Scientist: A lone histidine sits on this site, beside a proline in a helix lined with greasy side chains. The protein is YdiV, an anti-FlhDC factor from Enterobacteriaceae, and the design facing it is a 63-residue minibinder.

The target sequence is MHFSAFRLQQAIRNREFTPFYQPIVCATGGEVVGCEMLARWLHPQKGLLSAGNFIPAIEATGLGGALLRGLADEVCGDGQDLARSAGRRLMMTLNLSLSLVMTPLFRPHLLALSIRLEQAGMTPVFEITEREDIRAFPQAAVFRQLAAGGLRFAVDDFGTGHAGPASTVADRMIARTVSLARC

The starting binder is MTEKLKARVEAYVRLYKEEFKGNGPSPEAIEAFAKKVAEVAEEELGFTPEEAEDLARLVREER

The two are predicted to dock like this:
Amino acid sequence: MHFSAFRLQQAIRNREFTPFYQPIVCATGGEVVGCEMLARWLHPQKGLLSAGNFIPAIEATGLGGALLRGLADEVCGDGQDLARSAGRRLMMTLNLSLSLVMTPLFRPHLLALSIRLEQAGMTPVFEITEREDIRAFPQAAVFRQLAAGGLRFAVDDFGTGHAGPASTVADRMIARTVSLARC
Amino acid sequence: MTEKLKARVEAYVRLYKEEFKGNGPSPEAIEAFAKKVAEVAEEELGFTPEEAEDLARLVREER
């Protein structure tokens, strides 16, 4: 599908994007240890669209930061509800492009999101989707600075999860699919 | 917990300033970052206007 920058910006402003969550379970014990946040588009005409339908266009138009910022309040609220329901701190993984990390004016927003998620009872982990060597200059220096500021990054993929969808009317924004984590 | 949060943000600001030491961004880039830090601190983290301005001042000051 093709979407213009103007249409994508409008969709962000109109809150047409919503977060969904895939559970992460311990591979050895099977207990839920966290979730992966996955953006979905509640398109007014096309219905619910998965990331593959729109994330390439978001990246091509440079709107990844605007999308993540547009979801931040819901993600923090959902994180609080999930952690409270679990009765303990949970991990939340969020996908993040390398180019967005390398954008200086976005970094304060990223730090704020990390802090708010921690306050909500989640441990955020930002998963970098590019498989570049992050030890190269200048990327390595930026990641060291952000890590010293408390951000956690993951650069390797974890194993594939088995999808097990479940939803209720109240939890429509929270998808029940399963990912496995190395414990 | 507000004091712990404030210290974490201040540490980040100082590390960002160190990123600029070798290359020296333009005065315009420094000002843009200072304004962004203050904006985020106040609007997203609940800092007072005075606390947010203190962070902006840290960005603007060379050390």

How do they fit together?

Colleague: Every structure and binding effect here is a computed prediction, not a measurement. The binder's second helix lies along the target stretch from Leu105 to Ile115, which includes that pair, Pro108 and His109. Its first helix reaches across to the target's Gln145, Leu146 and Ala148.

Scientist: In the binder's second helix, Leu45 packs against the target's Ala112 and Ile115. What does Leu45Phe do?

Colleague: The modelled interface deteriorates sharply, and the mutant has no reliable docked position. Phenylalanine is hydrophobic too, so the likely problem is shape: a broad, rigid ring may not fit where a branched leucine does.

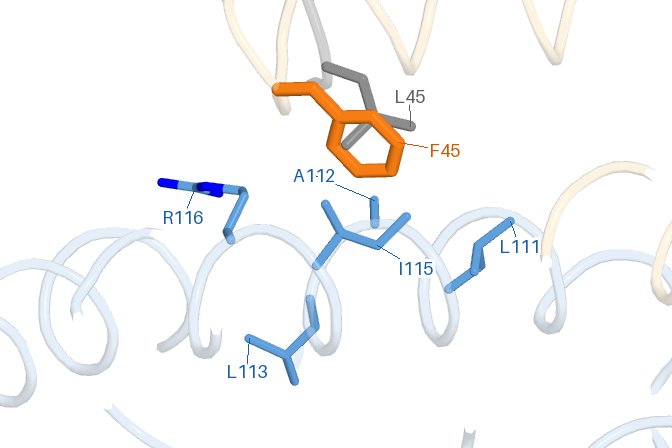
Leu45Phe near the target's Ala112, Ile115 and Arg116, with the old side chain gray, the new one orange and target residues blue. In every panel, a dashed line is a polar contact in that particular model; the text counts only contacts that most of the models share.

Scientist: The binder's Val40 rests on the target's Pro108 and His109. How does Val40Gln fare?

Colleague: It is predicted to impair binding severely, with no trustworthy pose from which to read contacts. Valine offers a compact nonpolar surface to those two rings. Glutamine is longer and ends in an amide that needs hydrogen-bond partners, which probably suits this spot poorly.

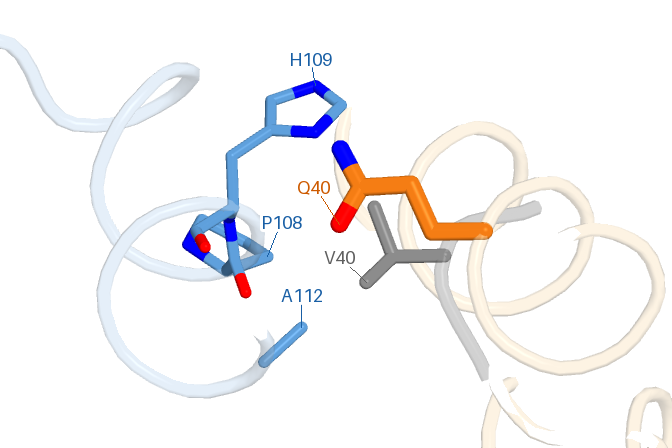
Val40Gln overlaid on the earlier pose, with the target's Pro108, His109 and Ala112.

Scientist: Val37 of the binder only grazes the target's Pro108. What about Val37Glu?

Colleague: The calculation strongly disfavors it, and the binder's placement becomes uncertain. Losing so light a contact hardly explains that. Perhaps the valine helps hold the binder's own helices together, or a charge is costly so near the nonpolar interface.

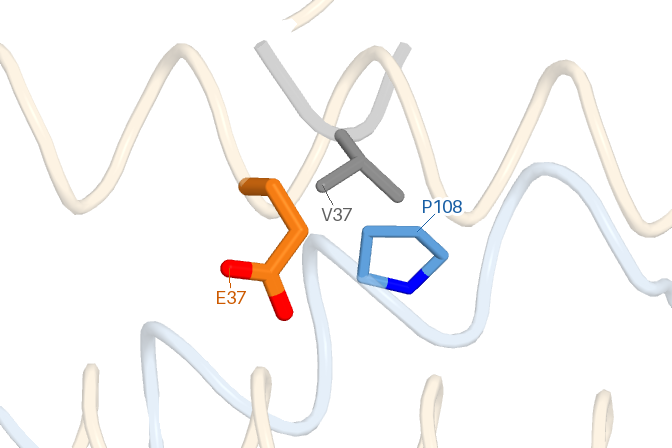
Val37Glu overlaid on the earlier pose, beside the target's Pro108.

Scientist: The binder's Lys36 lies against the target's Pro108 and His109, close to the like charge of Arg69. What happens with Lys36Tyr?

Colleague: That is computed to be highly unfavorable, and no convincing complex emerges. The swap removes a possible repulsion, but lysine also has a flexible hydrocarbon stem that can drape over rings. A stiff, bulky tyrosine may be unable to copy that.

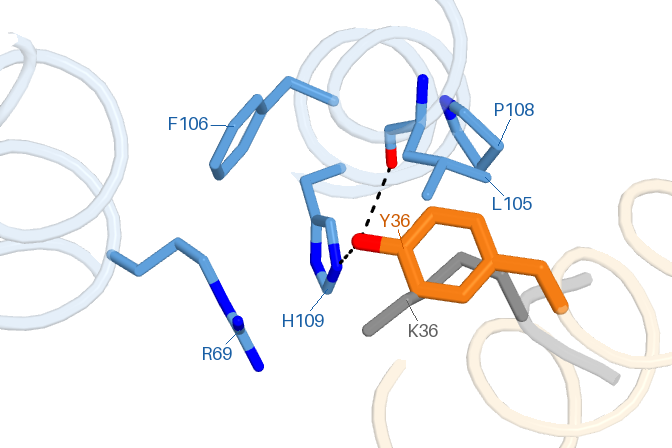
Lys36Tyr among the target's Arg69, Leu105, Pro108 and His109.

Scientist: Back at the binder's Leu45, on the target's Ala112 and Ile115, what does Leu45Lys give?

Colleague: A much poorer modelled interface, without a dependable pose. Lysine lacks leucine's branching and brings a positive charge to a nonpolar patch, with the target's Arg116 nearby. Either could be the cost.

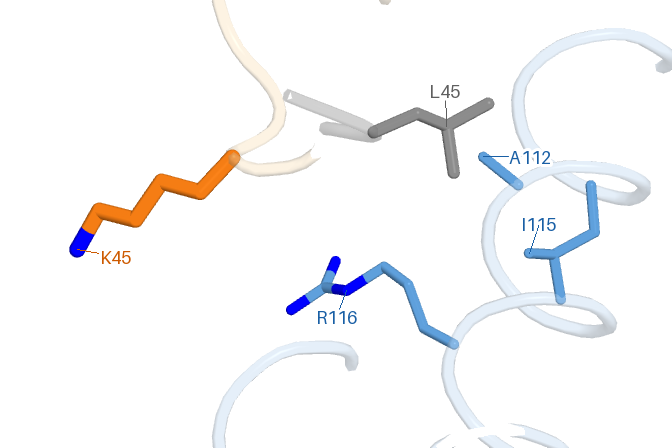
Leu45Lys overlaid on the earlier pose, with the target's Ala112, Ile115 and Arg116.

Scientist: And Val40Asp, replacing the binder valine that covers the target's Pro108 and His109?

Colleague: It is heavily disfavored by the calculation, which cannot place the binder with confidence. Aspartate is close to valine in size, so length alone would not explain both swaps here. The shared feature is a polar group where a nonpolar one packed, and burying it presumably means an expensive loss of water.

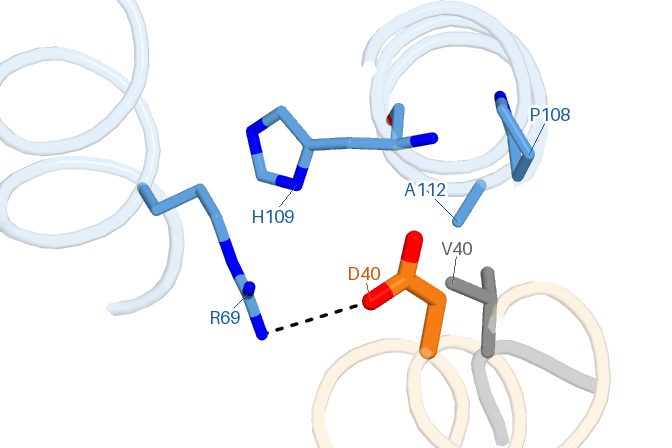
Val40Asp with the target's Arg69, Pro108, His109 and Ala112.

Scientist: What if the binder leucine against the target's Ala112 and Ile115 becomes histidine, Leu45His?

Colleague: Predicted binding is greatly impaired, and the docking is again unreliable. Histidine is smaller than phenylalanine but still flat, and it is polar as well. It probably matches neither the shape nor the chemistry of this patch.

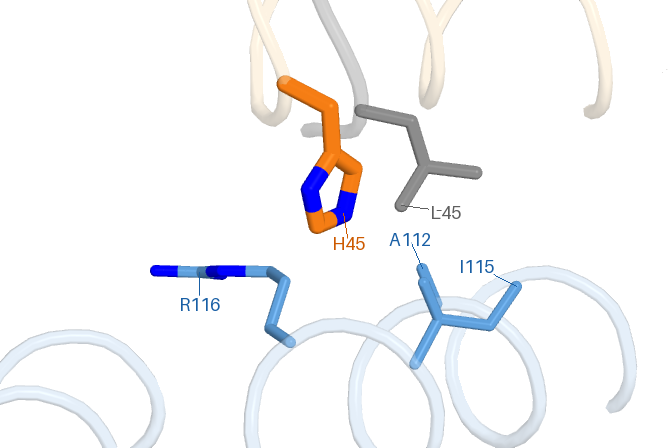
Leu45His overlaid on the earlier pose, with the target's Ala112, Ile115 and Arg116.

Scientist: The binder's Ala32 sits against the target's Leu105. How does Ala32Asn compare?

Colleague: The modelled interface is about as good as before, so the starting binder remains the best design so far. Asn32 only brushes Leu105. This position seems peripheral enough to accept a modest polar side chain, without gaining from it.

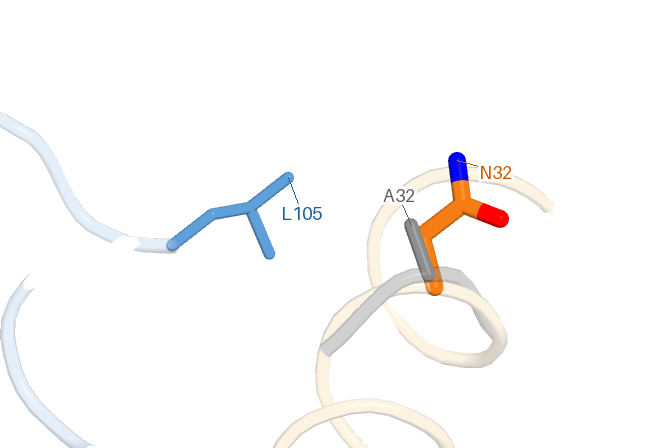
Ala32Asn beside the target's Leu105.

Scientist: In the binder's first helix, Ala11 has no consistent contact with the target. What does Ala11Lys do?

Colleague: It is predicted to improve binding, and this mutant becomes the best design so far. Lys11 just reaches the target's Ala148. A long side chain might extend the rim of the interface while keeping its charge in water, but such a faint contact does not fully explain the gain.

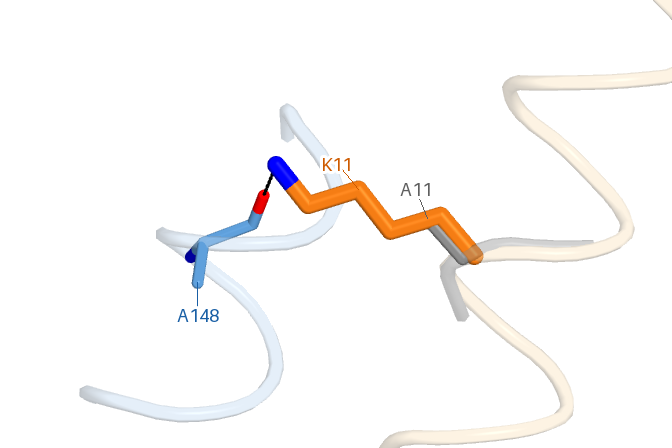
Ala11Lys beside the target's Ala148.

Scientist: With Lys11 carried forward, take Leu45Asp, at the binder position resting on the target's Ala112 and Ile115.

Colleague: It is computed to be far less favorable, with no credible pose. A short, charged side chain cannot be expected to cover those hydrophobic residues. Since both charges and both rings fare badly, I infer that the position needs an aliphatic side chain shaped much like leucine.

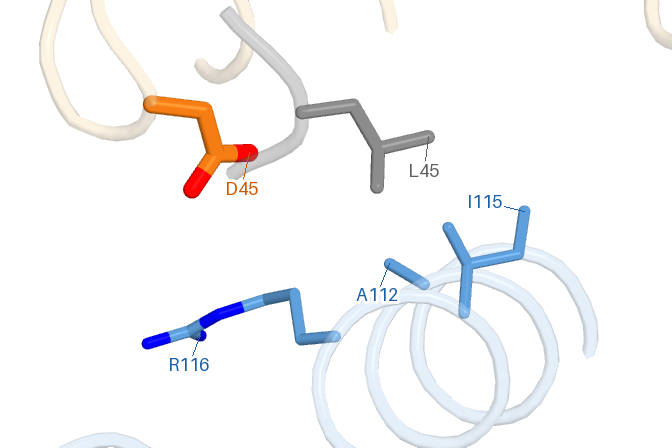
Leu45Asp overlaid on the earlier pose, with the target's Ala112, Ile115 and Arg116.

Scientist: The binder's Ala32 is still in contact with the target's Leu105. What about Ala32Phe?

Colleague: The modelled interface deteriorates badly. Phe32 makes only glancing contact with Leu105, so the extra hydrophobic surface buys no extra packing. The contacts don't account for so large a drop, though the tolerance of asparagine suggests a limit on size.

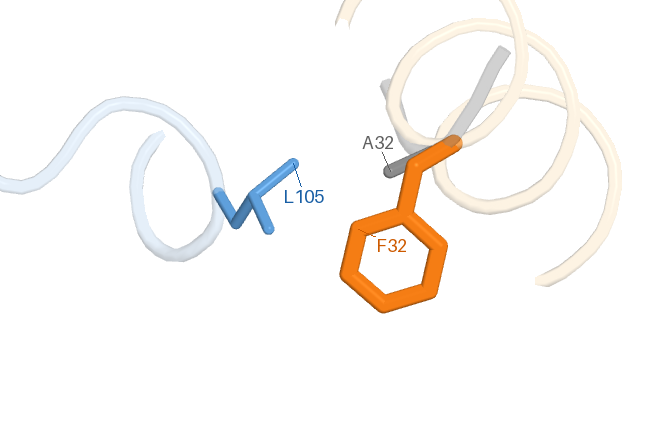
Ala32Phe beside the target's Leu105.

Scientist: Leu5 of the binder packs against the target's Ile115. How does Leu5Thr come out?

Colleague: The calculation favors it, making Ala11Lys + Leu5Thr the best design so far. Thr5 still packs on Ile115. Elsewhere, the binder's Lys11 settles onto the target's Ala148, and its Tyr12 gains packing and a backbone hydrogen bond with the target's Gln145. The binder's Leu15 lets go of Ala148, and its Phe33 leaves the target's Leu105. The smaller threonine may let the first helix seat a little differently while keeping the nonpolar contact.

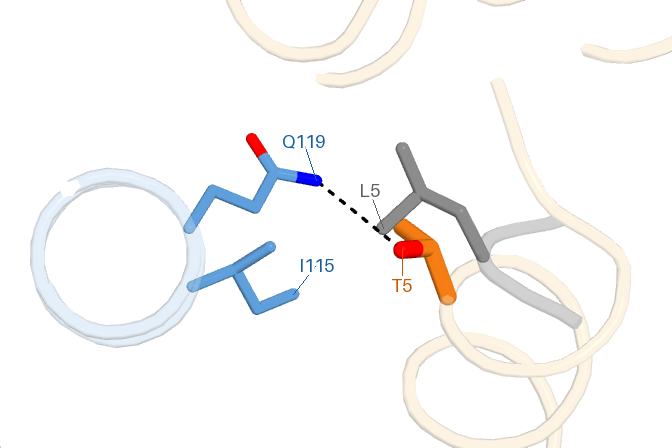
Leu5Thr with the target's Ile115 and Gln119.

Scientist: The binder's Tyr12 now touches the target's Arg107, Leu111, Gln145 and Leu146, with that backbone hydrogen bond to Gln145. What does Tyr12Ser do?

Colleague: It is predicted to impair binding, so the tyrosine stays. Ser12 keeps only Leu111. The binder's Arg8 gains a hydrogen bond to the target's Ser114. Its Lys11 trades packing on the target's Ala148 for a hydrogen bond to that residue's backbone, and its Leu15 returns to Ala148. Meanwhile the binder's Glu18 loses a salt bridge to the target's Arg144, and its Glu19 loses contact with the target's Val142. The ring spans two target helices, and serine is probably too small to fill that space.

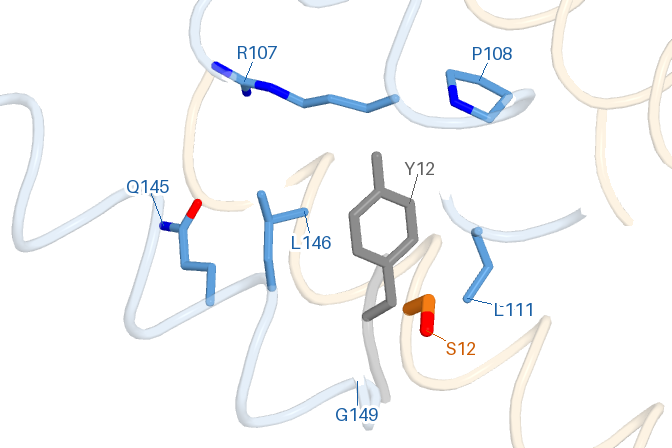
Tyr12Ser among the target's Arg107, Leu111, Gln145 and Leu146.

Scientist: Phe20, in the binder's loop, lightly touches the target's Phe137. And Phe20Tyr?

Colleague: The calculation finds little difference, and the swap is not kept. Tyr20 packs more fully on Phe137. The binder's Arg8 picks up the target's Ser114 and Gly150, and its Leu15 gains a backbone hydrogen bond with the target's Gln145. However, the binder's Tyr12 loses its own bond to Gln145, and its Glu19 parts from the target's Arg107 and Val142. The gains and losses appear to cancel.

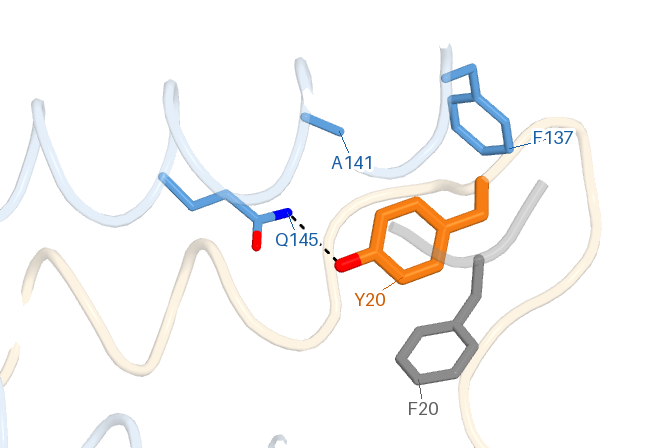
Phe20Tyr with the target's Phe137, Ala141 and Gln145.

Scientist: In the best design so far, the binder's Glu19 forms a salt bridge with the target's Arg107 and packs on Val142. What happens with Glu19Asn?

Colleague: The modelled interface improves, and the swap is kept. Asn19 gives up the salt bridge but still packs on Val142, and it hydrogen-bonds to the Val142 backbone and to the target's Gln145. An amide can donate hydrogen bonds as well as accept them, whereas a carboxylate only accepts. That versatility, on a shorter side chain, plausibly outweighs the lost ion pair.

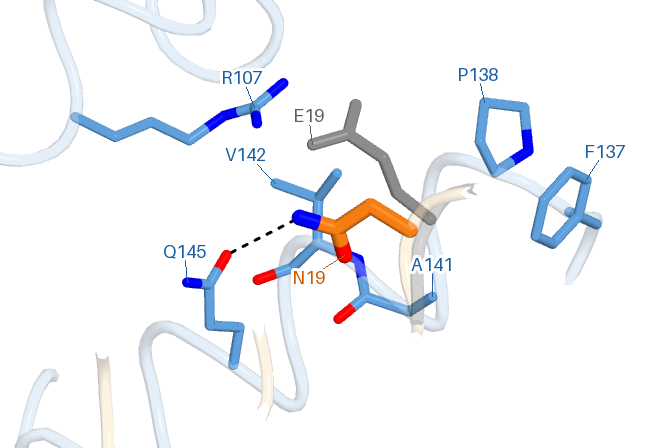
Glu19Asn with the target's Arg107, Val142 and Gln145.

Scientist: Which design comes out best overall?

Colleague: Leu5Thr + Ala11Lys + Glu19Asn, which is computed to be far more favorable than the start and has a confidently predicted interface. In that model the binder's Thr5 also hydrogen-bonds to the target's Gln119.

Its sequence is MTEKTKARVEKYVRLYKENFKGNGPSPEAIEAFAKKVAEVAEEELGFTPEEAEDLARLVREER

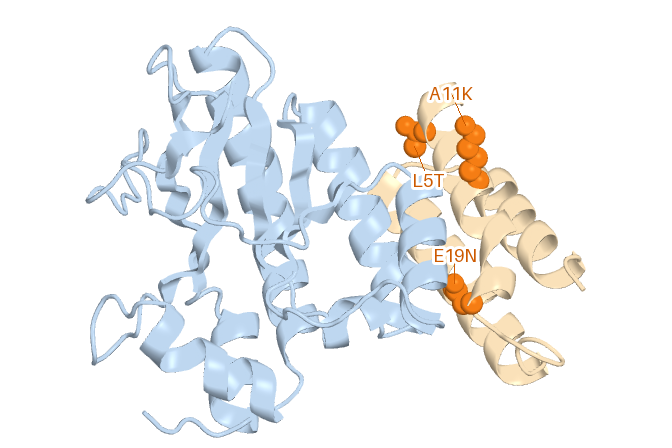
The whole final complex, with the target pale blue, the binder pale orange and the side chains that differ from the start as orange spheres.

Scientist: So what does this target want from a binder?

Colleague: On the binder's second helix, the predictions favor close nonpolar packing: Leu45 on the target's Ala112 and Ile115, and Val40 and the stem of Lys36 on its Pro108 and His109. The binder's Val37 is worth keeping too. Its Glu44 hydrogen-bonds to His109, though no swap tests that contact.

On the first helix, they favor the large ring of Tyr12 between the target's Leu111 and Leu146, a compact threonine at position 5 by its Ile115, a lysine at 11 reaching its Ala148, and a short amide at 19 for its Val142 and Gln145. The binder's Arg8, also untested, keeps a salt bridge to the target's Glu118.

They argue against rings or charges at binder position 45, polar groups at 40, an acid at 37, bulky aromatics at 32 or 36, and shrinking Tyr12 to serine.